Researcher: A tyrosine sits on the strands of this site, near an acidic loop and a helix bearing glutamates and arginines. The target is lipoate--protein ligase from Ignisphaera, possibly a single domain of it: MAIQLERTIRARGGKTVTIYMKISNCRILDIAITGDFFSYPEDAIERLERALALCASIACIELAIDTISRSAHLLGVEWEELKQYLVDMFRLGCQ

The starting binder is a nanobody: DVQLQASGGGSVQAGGSLRLSCVASQNIFSLYSMGWYRQVPGSQRERVALIKNNRAHNAGSVEGRFTISRDNAKNSIYLQMNNLKPEDSAVYYCRAYADDYYWGQGTQVTVSS

Predicted starting complex, target first:
Amino acid sequence: MAIQLERTIRARGGKTVTIYMKISNCRILDIAITGDFFSYPEDAIERLERALALCASIACIELAIDTISRSAHLLGVEWEELKQYLVDMFRLGCQ
Amino acid sequence: DVQLQASGGGSVQAGGSLRLSCVASQNIFSLYSMGWYRQVPGSQRERVALIKNNRAHNAGSVEGRFTISRDNAKNSIYLQMNNLKPEDSAVYYCRAYADDYYWGQGTQVTVSS
């Protein structure tokens, strides 16, 4: 029942982002985001991962990104790029 | 108030291997993520390996070469680094995340061509 997806994507700025997403019944069970980009504050990605846990809709993913991006910035990847990667992977896992 | 002590760095020629260790002062591994970050001078720390929910994750740049592992009895995580490249030269830091995050002191890895 659970689908595990992993994608390594080259962001516009030349950095890479690796996203692991485990999905069951259109619900994110686990997520990990790694790569050679940077985040400020340093825990922004952990906070995003925690906010994405148990998301069962694109709206939840978009809200998590919008919420974290208000208090954090990324260098080497744009928030809109990251949002699109996450939404695309969620759609694939939710088919 | 978690203290992390990283060790195992050193100098090695390209193609070589190193194993980093990180010992935690308290048992926080069952509830939290832990990982390895690295920093080159003039840059910021990048997340290269992570262990959470009993699964290891790697950044694309180290795929197939680095393996993170955990030994709960020793309150430790490890990073086995194989087929090292000069671009892997950096200070490596371990990190634990719970309600807050905690950094270890860095350990230098230097890979010569």

How do they meet?

Modeller: Every structure and outcome here is a computational prediction, not a measurement. Numbering is sequential along each chain, with no antibody scheme. The binder's CDR2 loop lies across that tyrosine, Tyr20, and the target's Asp30, Ala32 and Thr34. CDR3 meets the target's Glu42, Asp43, Glu46 and Arg50, while framework residue Gln44 rests against the target's Phe38 and Tyr40.

Researcher: Would the binder mutations L50F, R95Y and D99E hurt how it sticks?

Modeller: Yes, they are predicted to hurt, so the starting design stays. The binder's Phe50 reaches target Tyr20, but Tyr95 and Glu99 lose the salt bridges to target Glu46 and Arg50, and the binder sits differently. The added packing may not repay the lost charge pairing.

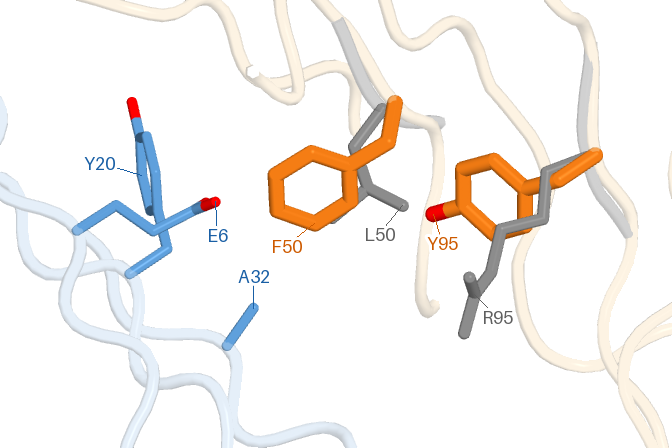
L50F and R95Y near target Glu6, Tyr20 and Ala32, with the old binder laid onto the new pose, old side chains gray, new ones orange and target residues blue. Only one of the repeated predictions is pictured each time, with dashes for its possible hydrogen bonds; the discussion ignores those that don't recur across predictions.

Researcher: Explain what R55A, N58Y and Y97G do to binding.

Modeller: They greatly impair predicted binding, leaving no reliable placement. The binder's Arg55 lay against target Tyr20, and its Tyr97 against target Glu46. Alanine and glycine remove most of that surface, though the blame can't be divided.

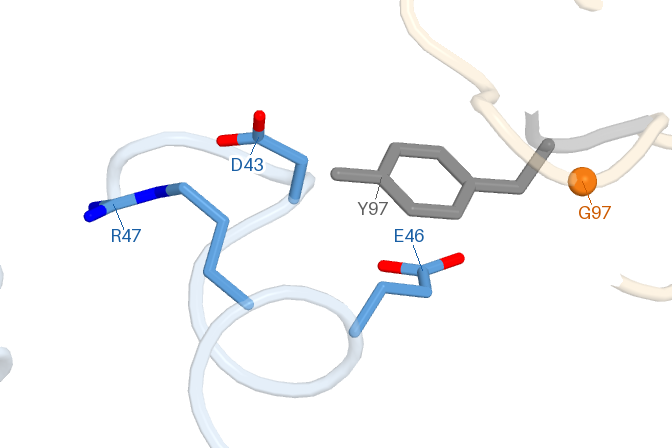
Y97G laid onto the earlier pose, beside target Asp43, Glu46 and Arg47.

Researcher: Does the candidate with N53S, D100S and Y101L bind more tightly or more loosely than the start?

Modeller: More tightly, by prediction, and it becomes the best design so far. The binder's Ser53 keeps the hydrogen bond to target Asp30, Leu101 touches target Glu42 as well as Asp43, and position 100 still makes no lasting contact. Binder Tyr32 also gains contacts with target Glu46 and Glu49. Smaller side chains may let the loops settle better.

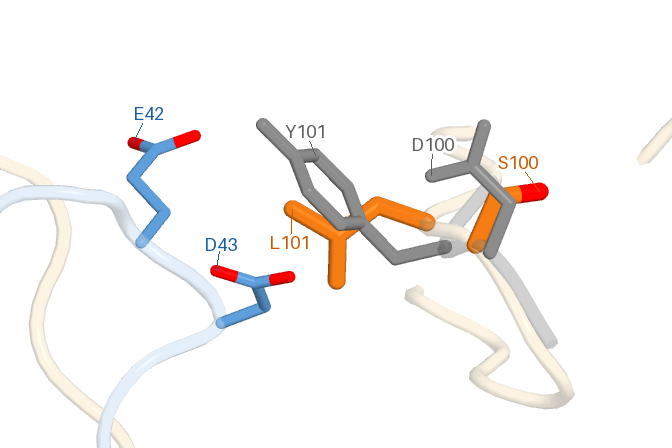
Y101L and D100S beside target Glu42 and Asp43.

Researcher: After A56P, does binding go down?

Modeller: Yes, it is predicted to fall sharply, with no dependable binding mode. The binder's Ala56 has no stable target contact, so the cause may be indirect: proline restricts the backbone and could distort CDR2.

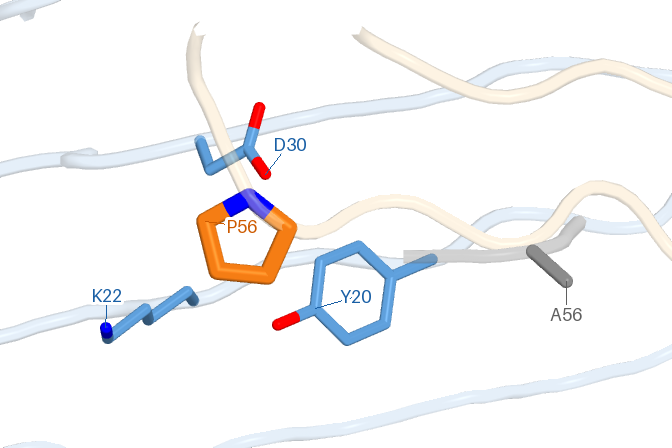
A56P laid onto the earlier pose, near target Tyr20, Lys22 and Asp30.

Researcher: Would R55K hurt binding?

Modeller: Yes, it's predicted to hurt. Lysine keeps the positive charge and still lies against target Tyr20, so the contacts alone don't explain it. Arginine's flat guanidinium group may suit the aromatic ring better.

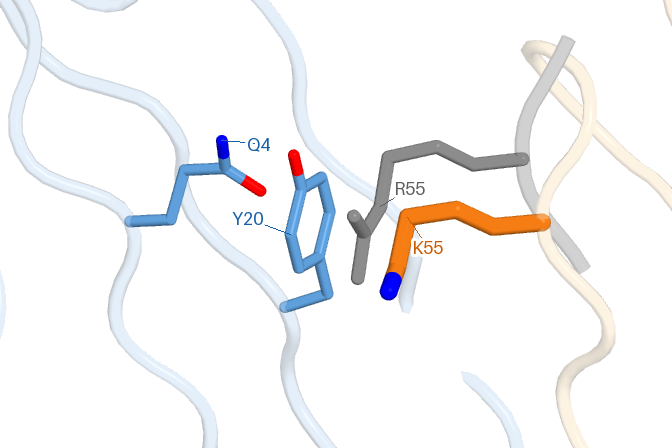
R55K beside target Gln4 and Tyr20.

Researcher: What do S53Q, R55H and L101Y do?

Modeller: They impair modelled binding. The binder's Gln53 loses the hydrogen bond to target Asp30, and His55 leaves target Tyr20 for that aspartate, while Tyr101 keeps leucine's partners. Binder Tyr32 also loses its helix contacts, and binder Glu63 approaches the like-charged target Glu6. Any of these shifts could contribute.

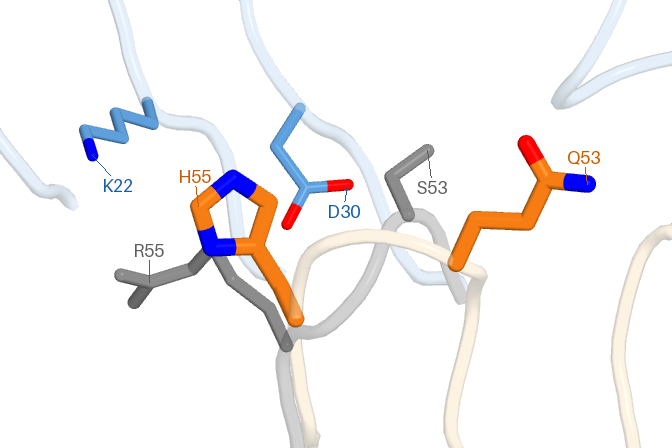
R55H and S53Q near target Lys22 and Asp30, with the old binder laid onto the new pose.

Researcher: With K52H, N58K and D99S, is binding tighter or looser?

Modeller: Far looser, by prediction, and the binder's position becomes uncertain. Its Lys52 had a salt bridge to target Asp30 and a hydrogen bond to the backbone of target Ile31. Histidine, shorter and mostly neutral, probably replaces these poorly, but the other mutations may matter too.

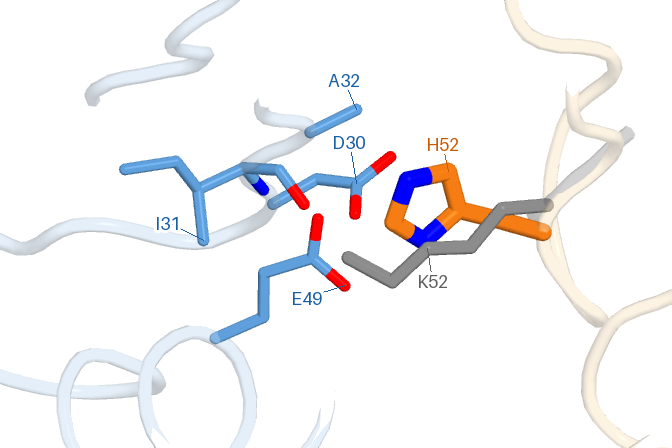
K52H laid onto the earlier pose, among target Asp30, Ile31, Ala32 and Glu49.

Researcher: Does binding drop after H57F?

Modeller: No, it is predicted to rise, and this mutation is carried forward. The binder's His57 rested on target Tyr20 and Ala32; Phe57 keeps both and reaches target Thr34. A larger, less polar ring seems to suit this patch of aromatic and methyl groups.

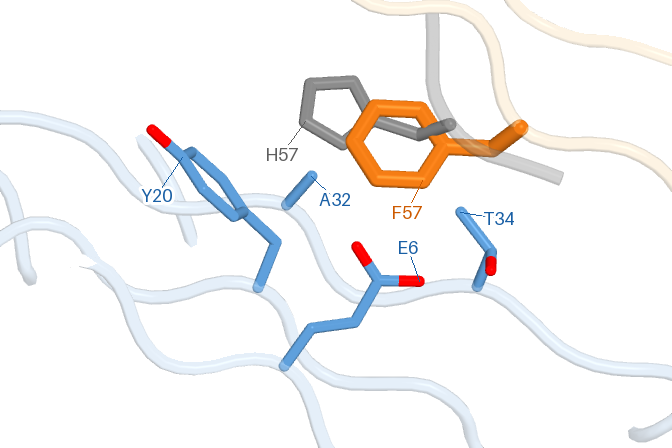
H57F beside target Glu6, Tyr20, Ala32 and Thr34.

Researcher: Would F29S, Y32E and N54G hurt?

Modeller: No, likely no real effect on predicted binding, and they aren't kept. The binder's Glu32 trades tyrosine's helix packing and hydrogen bond for a salt bridge to target Arg50. Its Lys52 switches from target Asp30 to Glu49, and binder positions 29 and 54 make no lasting contact. The exchanges appear to balance.

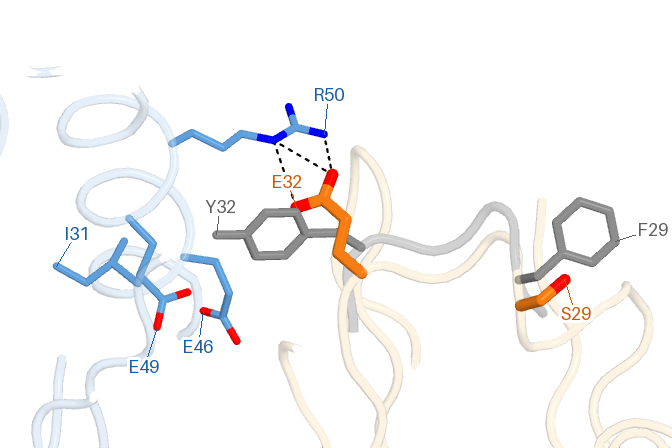
Y32E and F29S with target Ile31, Glu46, Glu49 and Arg50.

Researcher: Explain what F29S and Y32E do alongside N58Y.

Modeller: Together they enhance predicted binding, giving a new best design so far. The binder's Glu32 again pairs with target Arg50. Its Lys52 leaves target Asp30 and Ile31 to hydrogen-bond with the Ile33 backbone, and its Arg47 meets target Gly35. Binder Tyr58 has no stable contact, so any contribution is probably indirect. This candidate also retains binder Asn54, so the comparison doesn't isolate N58Y.

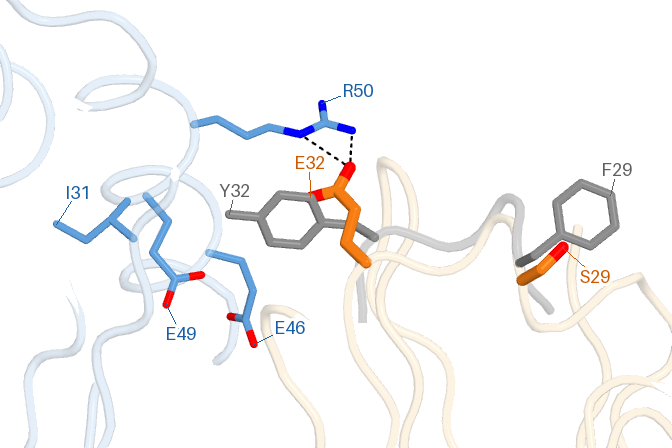
Y32E and F29S in this candidate, with target Ile31, Glu46, Glu49 and Arg50.

Researcher: Do S33F, L50I and L101Q tighten or loosen binding?

Modeller: They are expected to loosen it greatly, and no trustworthy arrangement emerges. The binder's Ser33 and Leu50 only grazed target Glu46 and Thr34, respectively, while its Leu101 lay against target Glu42. A bulky Phe33 might crowd the interface, but that is conjecture.

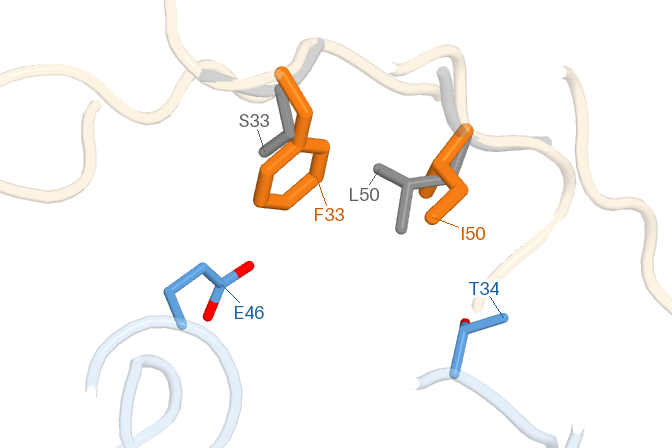
S33F and L50I laid onto the earlier pose, near target Thr34 and Glu46.

Researcher: After R55I, R95K and Y97N, does binding go down?

Modeller: Yes, steeply in the prediction, with no reliable docking. All three replace engaged binder residues: Arg55 paired with target Glu6, Arg95 held target Glu46 and the Glu42 backbone, and Tyr97 covered target Asp43 and Glu46. Lysine keeps the charge but may not reproduce arginine's spread of hydrogen bonds.

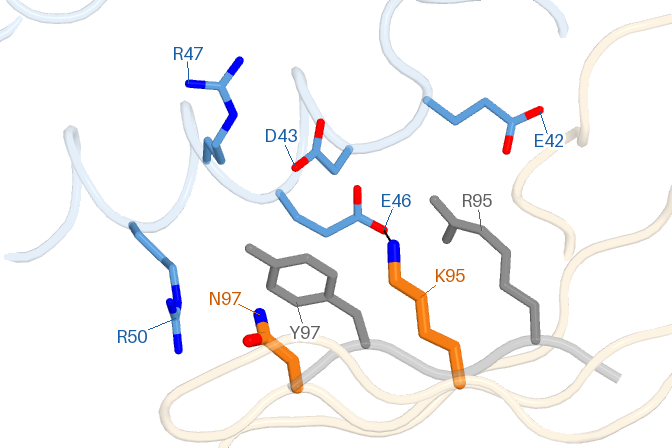
Y97N and R95K with target Glu42, Asp43, Glu46 and Arg50.

Researcher: Would R95K, Y97H and A98V hurt?

Modeller: Yes, they're predicted to hurt badly, again leaving the placement unresolved. Binder Arg55 is intact here, so CDR3 changes suffice. The binder's Ala98 only brushed target Arg50, which makes the loss of its Arg95 or Tyr97 the likelier cause.

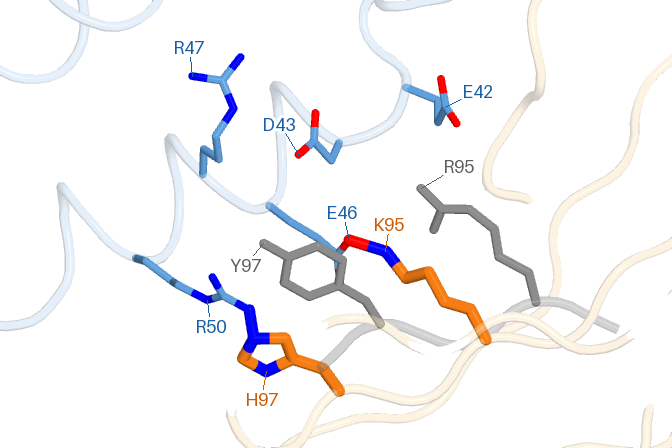
Y97H and R95K with target Glu42, Asp43, Glu46 and Arg50.

Researcher: What do E32Y, K52L and Y97D do to binding?

Modeller: They severely impair computed binding, and no clear complex forms. The binder gives up the charges that paired with target Arg50 and Glu49. Its Asp97 would also bring negative charge toward target Asp43 and Glu46, where repulsion is plausible.

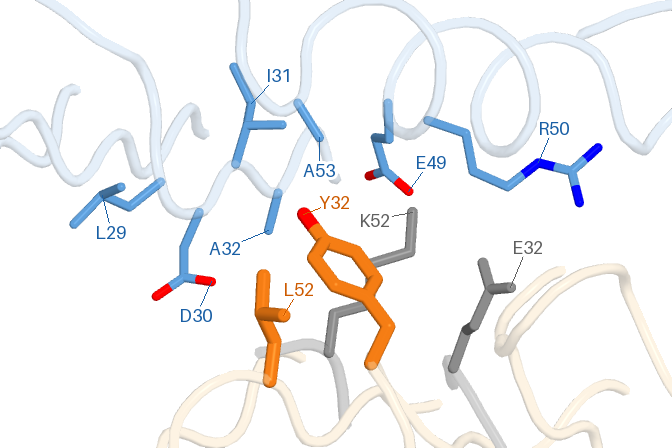
K52L and E32Y with target Asp30, Ala32, Glu49 and Arg50.

Researcher: Does the R55F candidate bind more tightly or more loosely than the best design so far?

Modeller: Much more loosely, by prediction, with no settled orientation. Phenylalanine could in principle lie against target Tyr20, but it cannot replace the salt bridge to target Glu6. Taken with R55K, this suggests that both arginine's charge and its shape matter.

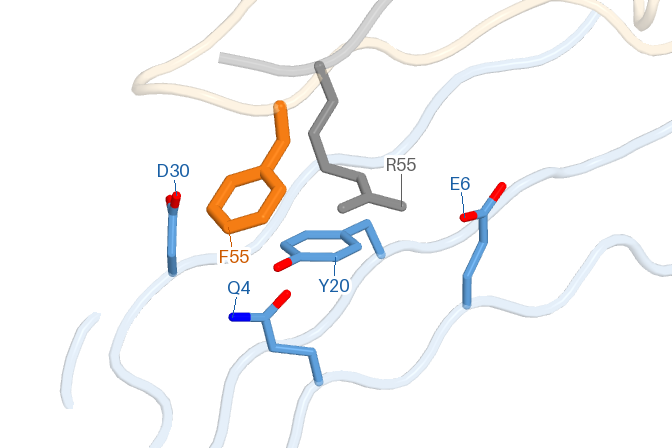
R55F with target Gln4, Glu6, Tyr20 and Asp30.

Researcher: Does binding fall after S29F, E32Y and R55H?

Modeller: Yes, a large fall is predicted. The binder's Tyr32 regains its helix contacts in place of the salt bridge to target Arg50, and its Lys52 returns to target Asp30. Binder His55 hydrogen-bonds to target Tyr20 but loses the pairing with Glu6. The reversions and the missing arginine may each contribute.

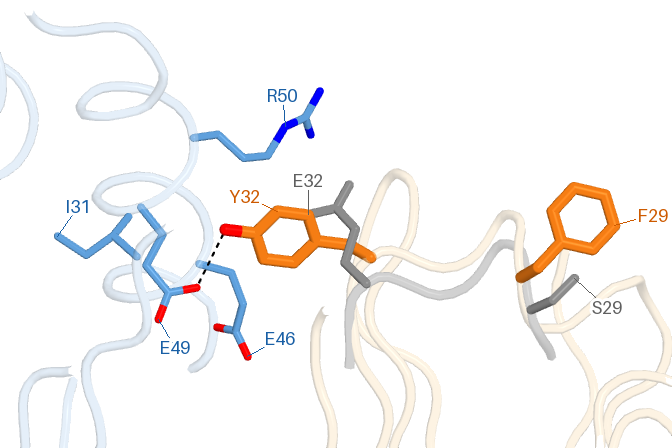
E32Y and S29F with target Ile31, Glu46, Glu49 and Arg50.

Researcher: Would E32F, K52Y and S53P hurt?

Modeller: Yes, they're expected to hurt greatly, and the binder can't be placed with confidence. Aromatic rings replace the charged partners of target Arg50 and Glu49, while proline lacks serine's ability to donate a hydrogen bond to target Asp30. That probably leaves these charged residues poorly matched.

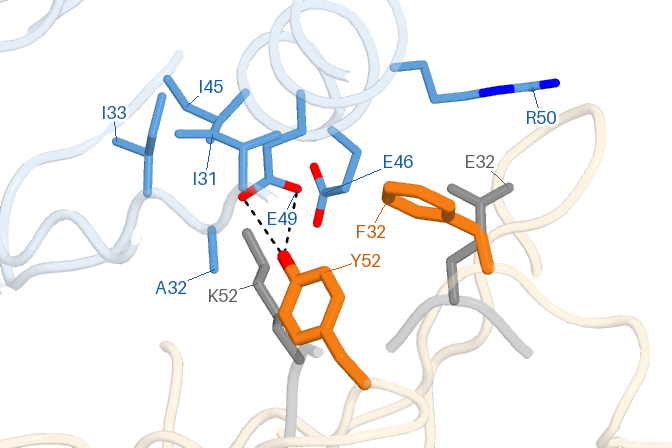
K52Y and E32F with target Ile33, Glu46, Glu49 and Arg50.

Researcher: Explain what E32V, R55Y and F57L do.

Modeller: They strongly impair predicted binding. The binder shifts, its Tyr55 hydrogen-bonds to target Asp30, and its Leu57 still covers the strand patch. However, binder positions 32 and 55 lose their salt bridges to target Arg50 and Glu6, and new ones elsewhere apparently don't compensate.

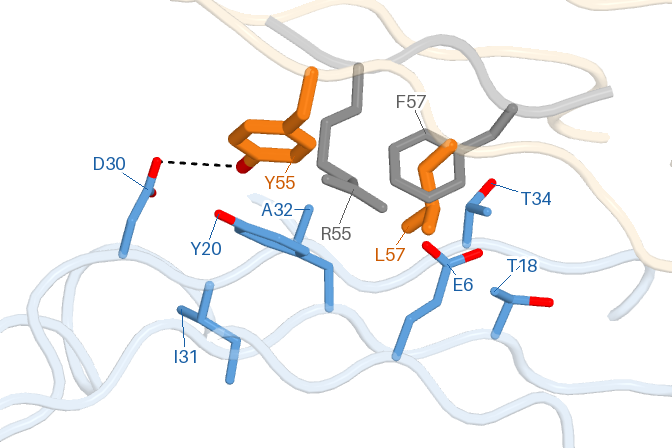
F57L and R55Y with target Glu6, Thr18, Tyr20, Asp30, Ala32 and Thr34.

Researcher: Is binding tighter or looser with A98R?

Modeller: Neither; the candidate is predicted to bind about as well, and it isn't kept. The binder's Ala98 only skims target Arg50, and arginine finds no lasting partner, so little seems gained or lost.

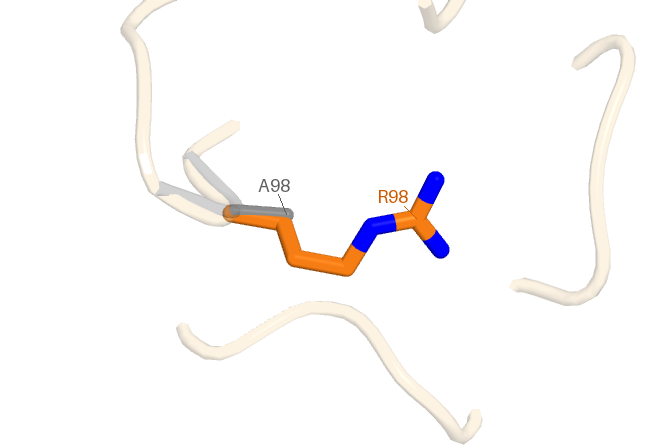
A98R, with no target residue close enough to be drawn.

Researcher: Which design is best overall?

Modeller: The one carrying F29S, Y32E, N53S, H57F, N58Y, D100S and Y101L. It is predicted to bind far better than the start, with a confidently modelled interface: DVQLQASGGGSVQAGGSLRLSCVASQNISSLESMGWYRQVPGSQRERVALIKSNRAFYAGSVEGRFTISRDNAKNSIYLQMNNLKPEDSAVYYCRAYADSLYWGQGTQVTVSS

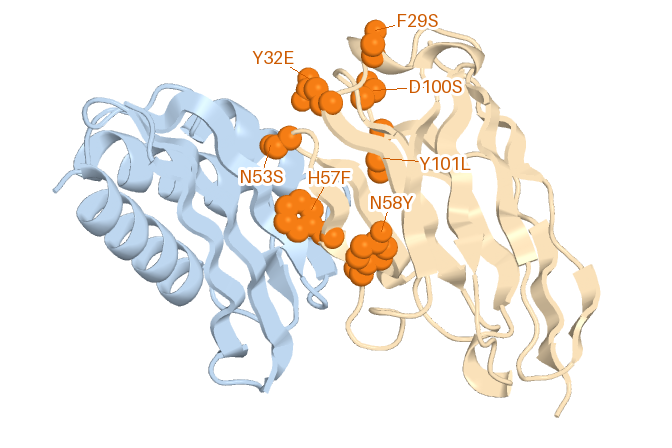
The whole final complex, with the target pale blue, the binder pale orange and side chains that differ from the start as orange spheres.

Researcher: What does this target want from a binder?

Modeller: The predictions favor a nonpolar ring on the strands, with well-placed charges around it. Single mutations give the clearest support to binder Phe57, over target Thr18, Tyr20, Ala32 and Thr34, and to binder Arg55, against target Tyr20 and Glu6.

Combined mutations give less direct support elsewhere. They favor binder Lys52 for target Glu49 and the Ile33 backbone, a small hydrogen-bonding residue at binder position 53 for target Asp30, and the binder's Arg95, Tyr97 and Leu101 along target Glu42, Asp43 and Glu46. Acidic residues at binder positions 32 and 99 pair with target Arg50. The binder's framework Gln44 and Arg47 also make contact, but no candidate varies them.

The predictions disfavor proline at binder position 56, replacing Arg55 even with lysine, and combinations that remove the binder's Lys52, Arg95 or Tyr97.